User: The target is a HEPN domain-containing protein from Pseudomonadota.

Target sequence: MADDLLAEKAVVIQRCLERIREKYDNDPAAFLVDQDRQDIAVLNILRACQACIDMGQILIRRRHLGLPKSSRDVFRLLQQAGIIEPDLGANL

Starting minibinder: MPSPEVRLFRRAFAAVLRELPPSSPSRAQLLEIARRKLRAADGGGPGSPSDKVSHFIELGERSLR

This is the structural model for those sequences.
């Protein structure tokens, strides 16, 4: 049950990354002149970032790691709990 | 031993960080366009969509160094 919600967010992320590759990486020249491609890629970048933040918030709630003060604070709490790799978190 | 939910999060987080950092001039251009379009829509304040994207770009740059 709980893993299903995180799995849904992970699937969202994979779909978003696929759409970014489709709209930008496959034809960067078209991206620069096509507002529709730009808008689709931008939306999927935001959705991927937000879904990742959402997953972090779910973990914080489940493990009682505190109350994040902002989306940036989510990752600090996860680093302090050892969920995010120590090397990445050393500078936060 | 590591819980399935933590492994799932770590995999998803790493995937986002690898795909968003400016690894080339072309990708840097994509991410700057994204930041500018979101900032135009939301004003760019703390916690805004454009701020969230900027944060992930910063995190990805740290992980690639």

Advisor: Every structure and effect discussed here is predicted; nothing is measured.

User: Is the binder's F56I mutant going to bind the target worse?

Advisor: No, it is predicted to bind about equally. In binder helix 3, F56 rests against target C49, C52, I53 and F75. Isoleucine keeps only C49 and F75, but binder V16 and V53 gain contacts with the two cysteines, perhaps compensating. The parent sequence stays.

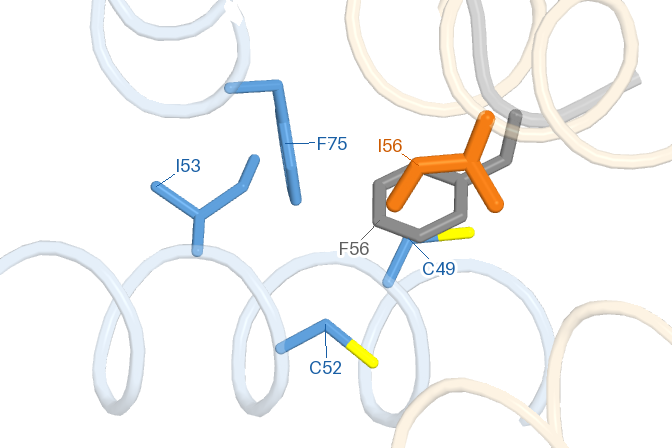
F56I beside target C49, C52, I53 and F75, with the old side chain gray, the new orange and target residues blue. Dashes in these pictures mark polar contacts in a single prediction; the text follows the consensus of the predictions, so the two can differ.

User: How does P25E/S63A alter the interaction?

Advisor: The modelled interaction is enhanced. Binder position 25 has no stable target contact before or after, and loop position 63 only grazes target L88, so the contacts don't explain the gain. Both changes enter the parent sequence.

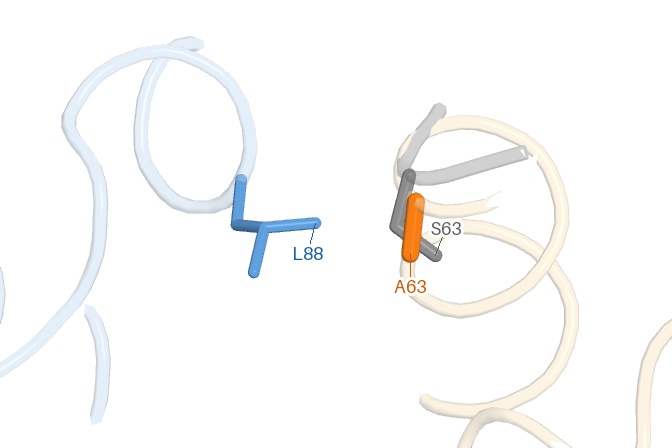
S63A beside target L88.

User: What does P21R do to binding?

Advisor: It strengthens predicted binding. Neither proline nor arginine in this binder loop holds a steady contact with the target, leaving the cause unclear. P21R is carried forward.

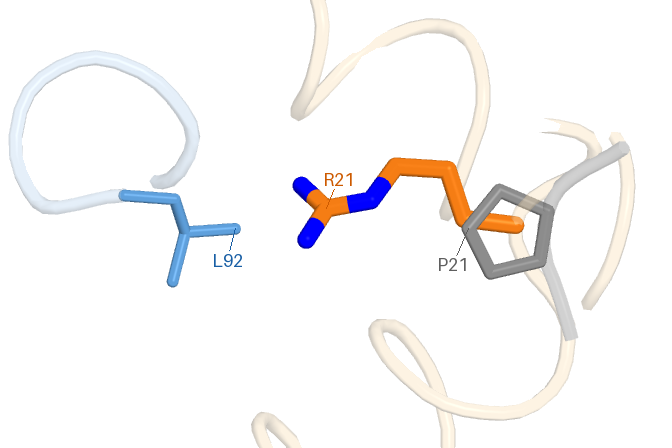
P21R shown with target L92.

User: Where does F56W land relative to the parent sequence?

Advisor: Far below it, in the predictions. Tryptophan keeps target C49, C52 and F75 but loses I53, while binder V16 loses target I13. Isoleucine also gives up I53 without penalty, so the likelier problem is the larger ring's bulk. F56 stays.

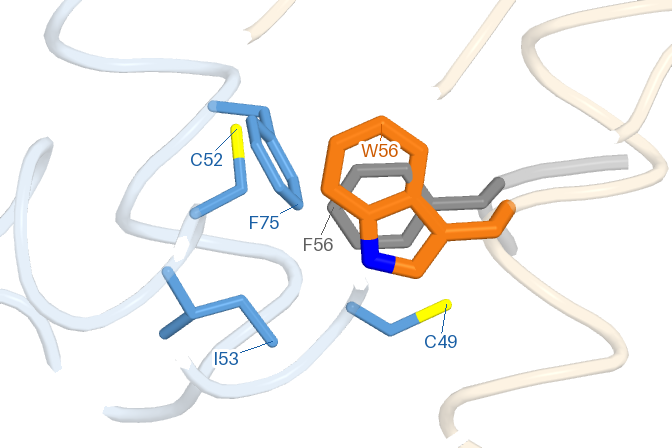
F56W among target C49, C52, I53 and F75.

User: Is Q29D/D51Q a gain or a loss for binding?

Advisor: A predicted loss. In binder helix 2, D29 retains the contact with target L32 and adds a hydrogen bond to target Y24, though binder S26 stops packing there. In helix 3, Q51 forfeits the salt bridge to target R72. That lost charge pair is a plausible cause, but neither change is isolated, and neither is kept.

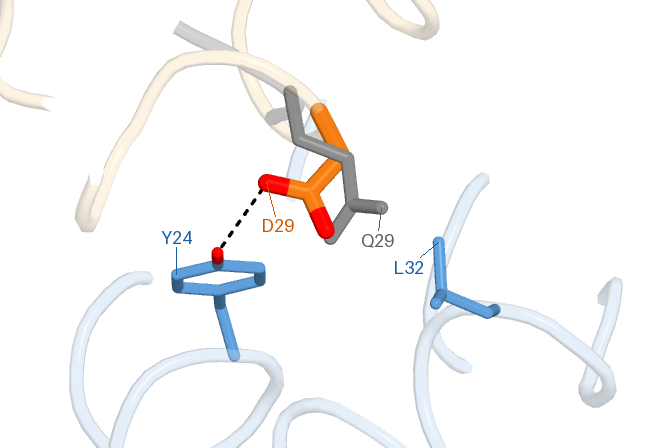
Q29D beside target Y24 and L32.

User: Is A28R/A63S a tighter or looser binder than the parent sequence?

Advisor: Neither; computed affinity is about the same. Binder position 28 makes no lasting target contact either way, and serine at 63 lightens the contact with target L88. The pair is not adopted.

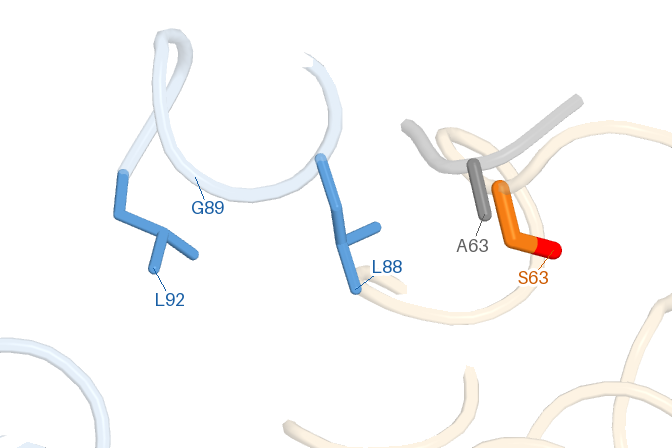
A63S with target L88, G89 and L92.

User: Is A15L/H55D going to bind worse?

Advisor: Yes, it is expected to. Binder L15 only brushes target Q14 and L17. Binder H55 lies against target R72 and F75; aspartate loses F75 and forms a salt bridge to R72, while binder D51 loses its own. The bridge may simply be traded at the cost of packing, though either change could be responsible. Both are dropped.

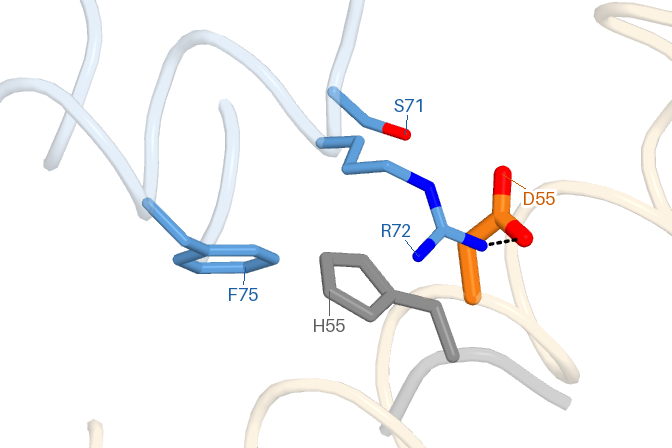
H55D near target S71, R72 and F75.

User: How does R65L alter the interaction?

Advisor: It enhances the predicted interaction. Arginine at the binder's C-terminus has no stable target partner, and leucine merely skims target L88. Binder H55 also loses target F75, so the contacts offer little explanation. R65L joins the parent sequence.

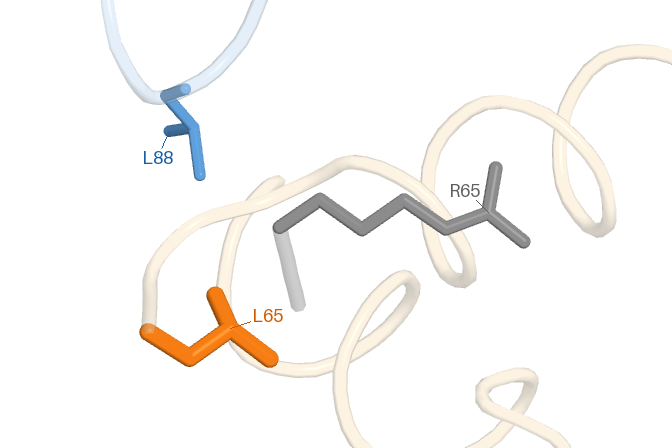
R65L near target L88, with the old binder overlaid on the new pose.

User: What does K52Q do to binding?

Advisor: Nothing notable; modelled binding holds steady. Glutamine in helix 3 preserves the hydrogen bond to target Q50 and packing against I53 but loses S71, while the binder's tail gains contacts with target D87 and L88. The charge seems dispensable, but K52 stays.

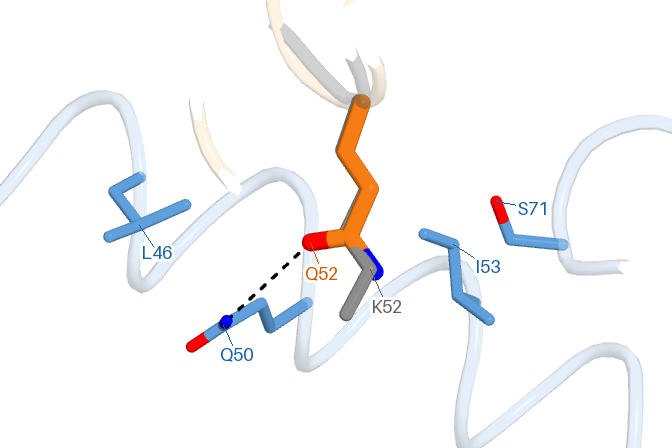
K52Q with target L46, Q50, I53 and S71.

User: Where does S26V land relative to the parent sequence?

Advisor: On par, as computed. Valine in helix 2 keeps the backbone hydrogen bond and packing with target Y24. It lacks serine's hydroxyl bond to that residue but reaches target P28, possibly an even exchange. It is not kept.

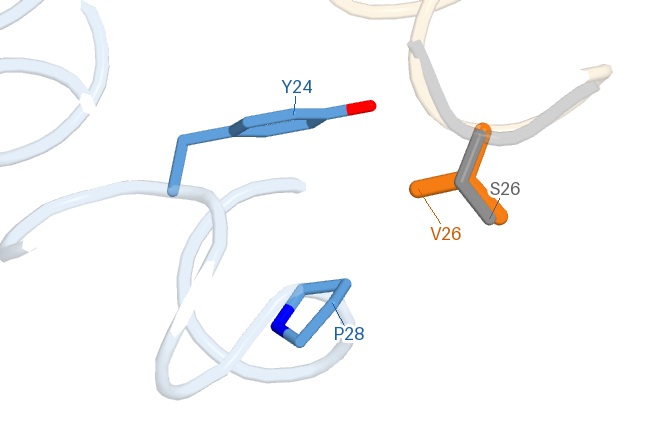
S26V beside target Y24 and P28.

User: Is E19D/A63K a gain or a loss?

Advisor: A loss, by prediction. In binder helix 1, E19 touches target L17 and forms a salt bridge with R21. Aspartate keeps only L17, apparently too short for the bridge. Binder K63 also loses a faint contact with target L88, so the blame may be shared. Neither is retained.

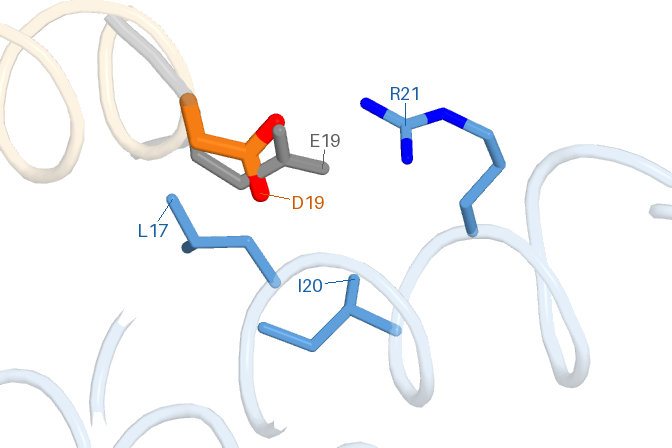
E19D near target L17, I20 and R21.

User: Is I33T tighter or looser than the parent sequence?

Advisor: Neither; expected affinity is similar. Threonine in helix 2 meets target F31 and Q38 as isoleucine does, suggesting that a smaller branched side chain suffices. I33 remains.

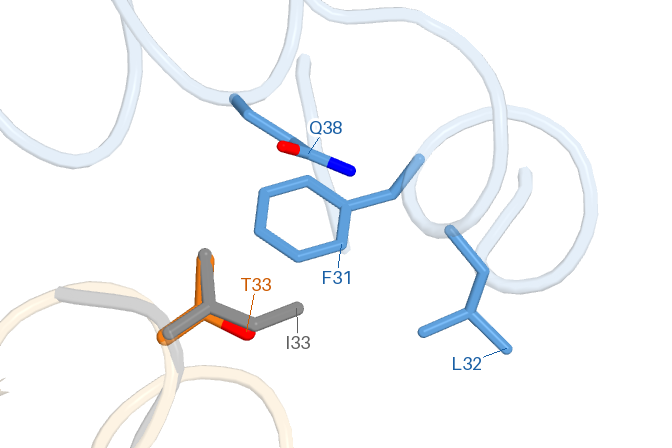
I33T with target F31, L32 and Q38.

User: Is L31W going to bind worse?

Advisor: Yes, in the model. Leucine in helix 2 scarcely reaches target I45; tryptophan settles against it, but binder S26 loses its packing with target Y24. The large ring may nudge the helix out of place. L31 stays.

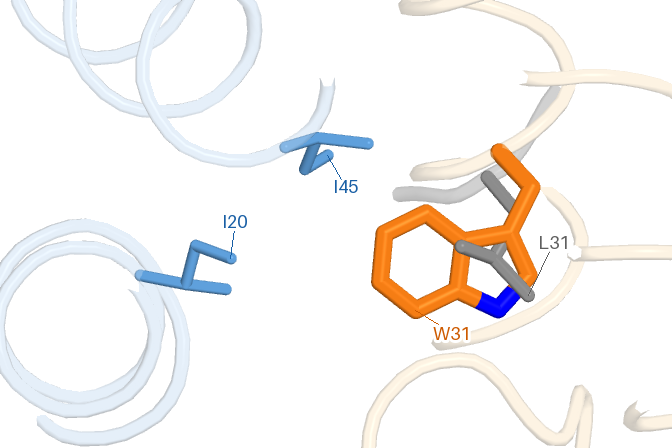
L31W beside target I20 and I45.

User: How does A12V alter the interaction?

Advisor: Its predicted strength is essentially unaltered. Alanine in helix 1 touches target M55, and valine adds A10 and I13. Meanwhile binder L8 and F9 lose target A7 and F75 respectively, perhaps offsetting the extra packing. A12 is retained.

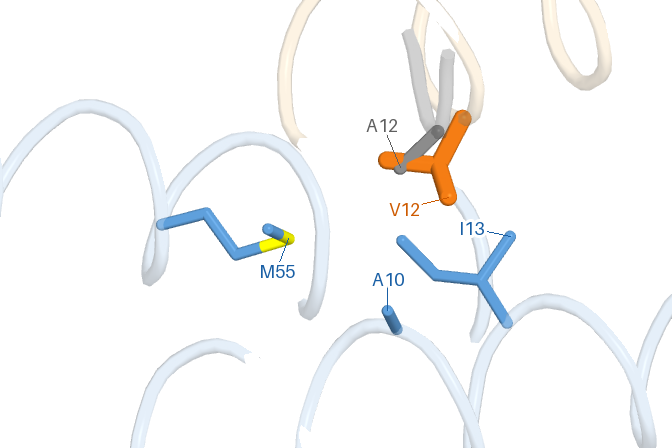
A12V among target A10, I13 and M55.

User: What does R10H do to binding?

Advisor: Little; computed binding holds steady. In helix 1, R10 hydrogen-bonds to the backbone of target G82 and I83 and forms a salt bridge with E85. Histidine keeps only the I83 bond, suggesting the bridge is not essential. The parent sequence is unchanged.

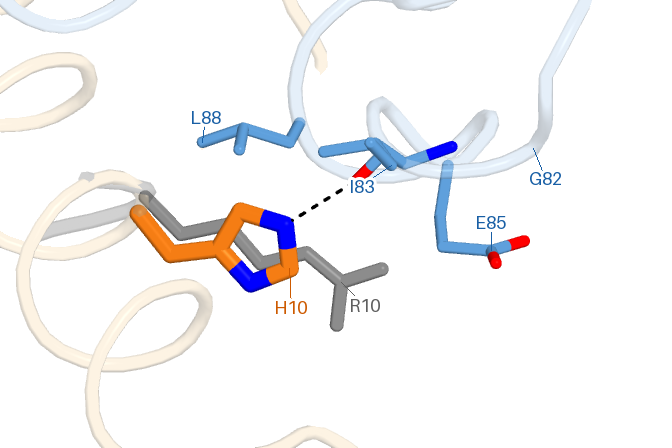
R10H with target G82, I83, E85 and L88.

User: Where does R10Y/D51R land relative to the parent sequence?

Advisor: Below it, by prediction. Tyrosine exchanges arginine's polar bonds for packing against target I84, L88 and L92. Binder R51 loses the salt bridge to target R72 and may repel it. Both mutants that replace D51 fare worse, which hints that the acid matters, though each carries a second change. The pair is dropped.

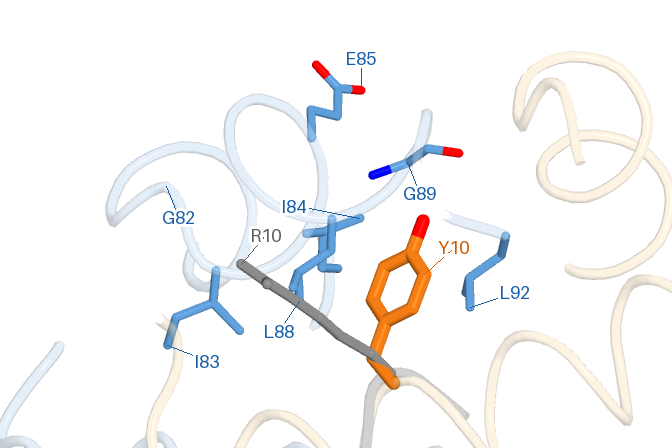
R10Y with target G82, I83, I84, E85, L88 and L92.

User: Is K52L/V53Y a gain or a loss?

Advisor: A modelled loss. Binder L52 lies against target C49 and I53 but cannot make lysine's hydrogen bond to Q50. Binder Y53 keeps target I45 and loses L46, while binder L30 loses target I45. The missing bond, crowding by tyrosine, or both could explain it. Neither change is kept.

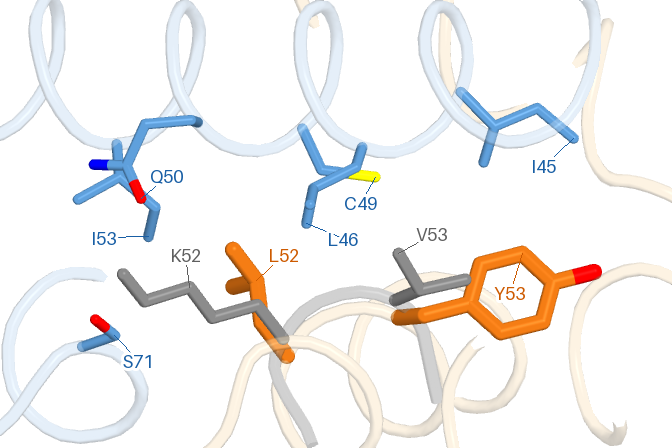
K52L/V53Y with target I45, L46, C49, Q50, I53 and S71.

User: Is F56Y tighter or looser than the parent sequence?

Advisor: Far looser, as predicted. Tyrosine keeps target C49, C52 and F75 but loses I53, and binder L59 loses target L92. With isoleucine tolerated and tryptophan not, this hydrophobic site seems to reject side chains larger than phenylalanine, and burying a hydroxyl may add a cost. F56 stays.

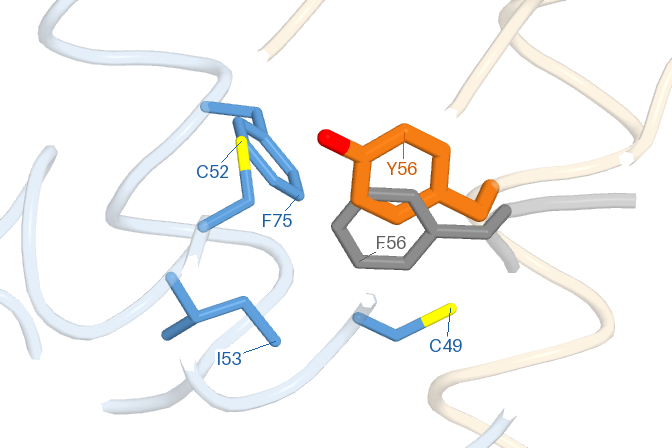
F56Y among target C49, C52, I53 and F75.

User: Which design comes out best overall?

Advisor: The one carrying P21R/P25E/S63A/R65L, which is predicted to bind far better than the start and has a confidently modelled interface.

Final sequence: MPSPEVRLFRRAFAAVLRELRPSSESRAQLLEIARRKLRAADGGGPGSPSDKVSHFIELGERALL

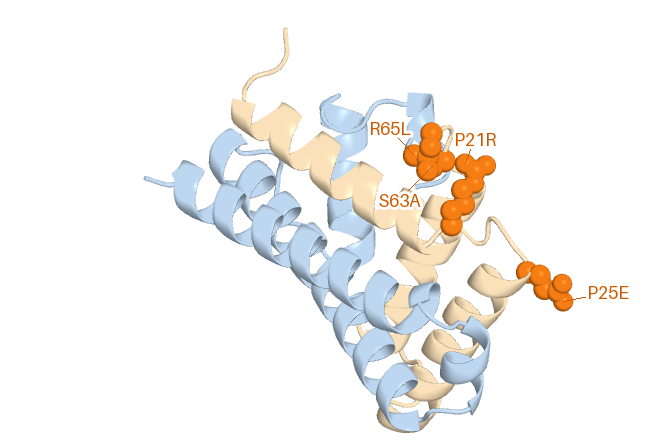
The final complex, with the target pale blue, the binder pale orange and side chains that differ from the start as orange spheres.

User: What does this target want from a binder?

Advisor: The predictions favor a closely fitted hydrophobic center. Binder F9, F13 and F56 cover the target surface around C52, M55, F75 and I84, while binder L30 and V53 meet target I45. Position 56 suits phenylalanine or the smaller isoleucine.

Around that center, they favor glutamate at binder 19 for target R21, aspartate at 51 for target R72, and lysine or glutamine at 52 to hydrogen-bond with target Q50, although the cost of losing each comes only from paired changes. Binder positions 10, 12, 26 and 33 tolerate modest changes.

The predicted gains come from the binder's periphery, through R21, L65 and the E25/A63 pair, without clear new contacts. The predictions argue most strongly against tryptophan or tyrosine at 56, and also against tryptophan at 31 and combinations that give up the bonds to target R21 or Q50, or binder D51's bridge to target R72.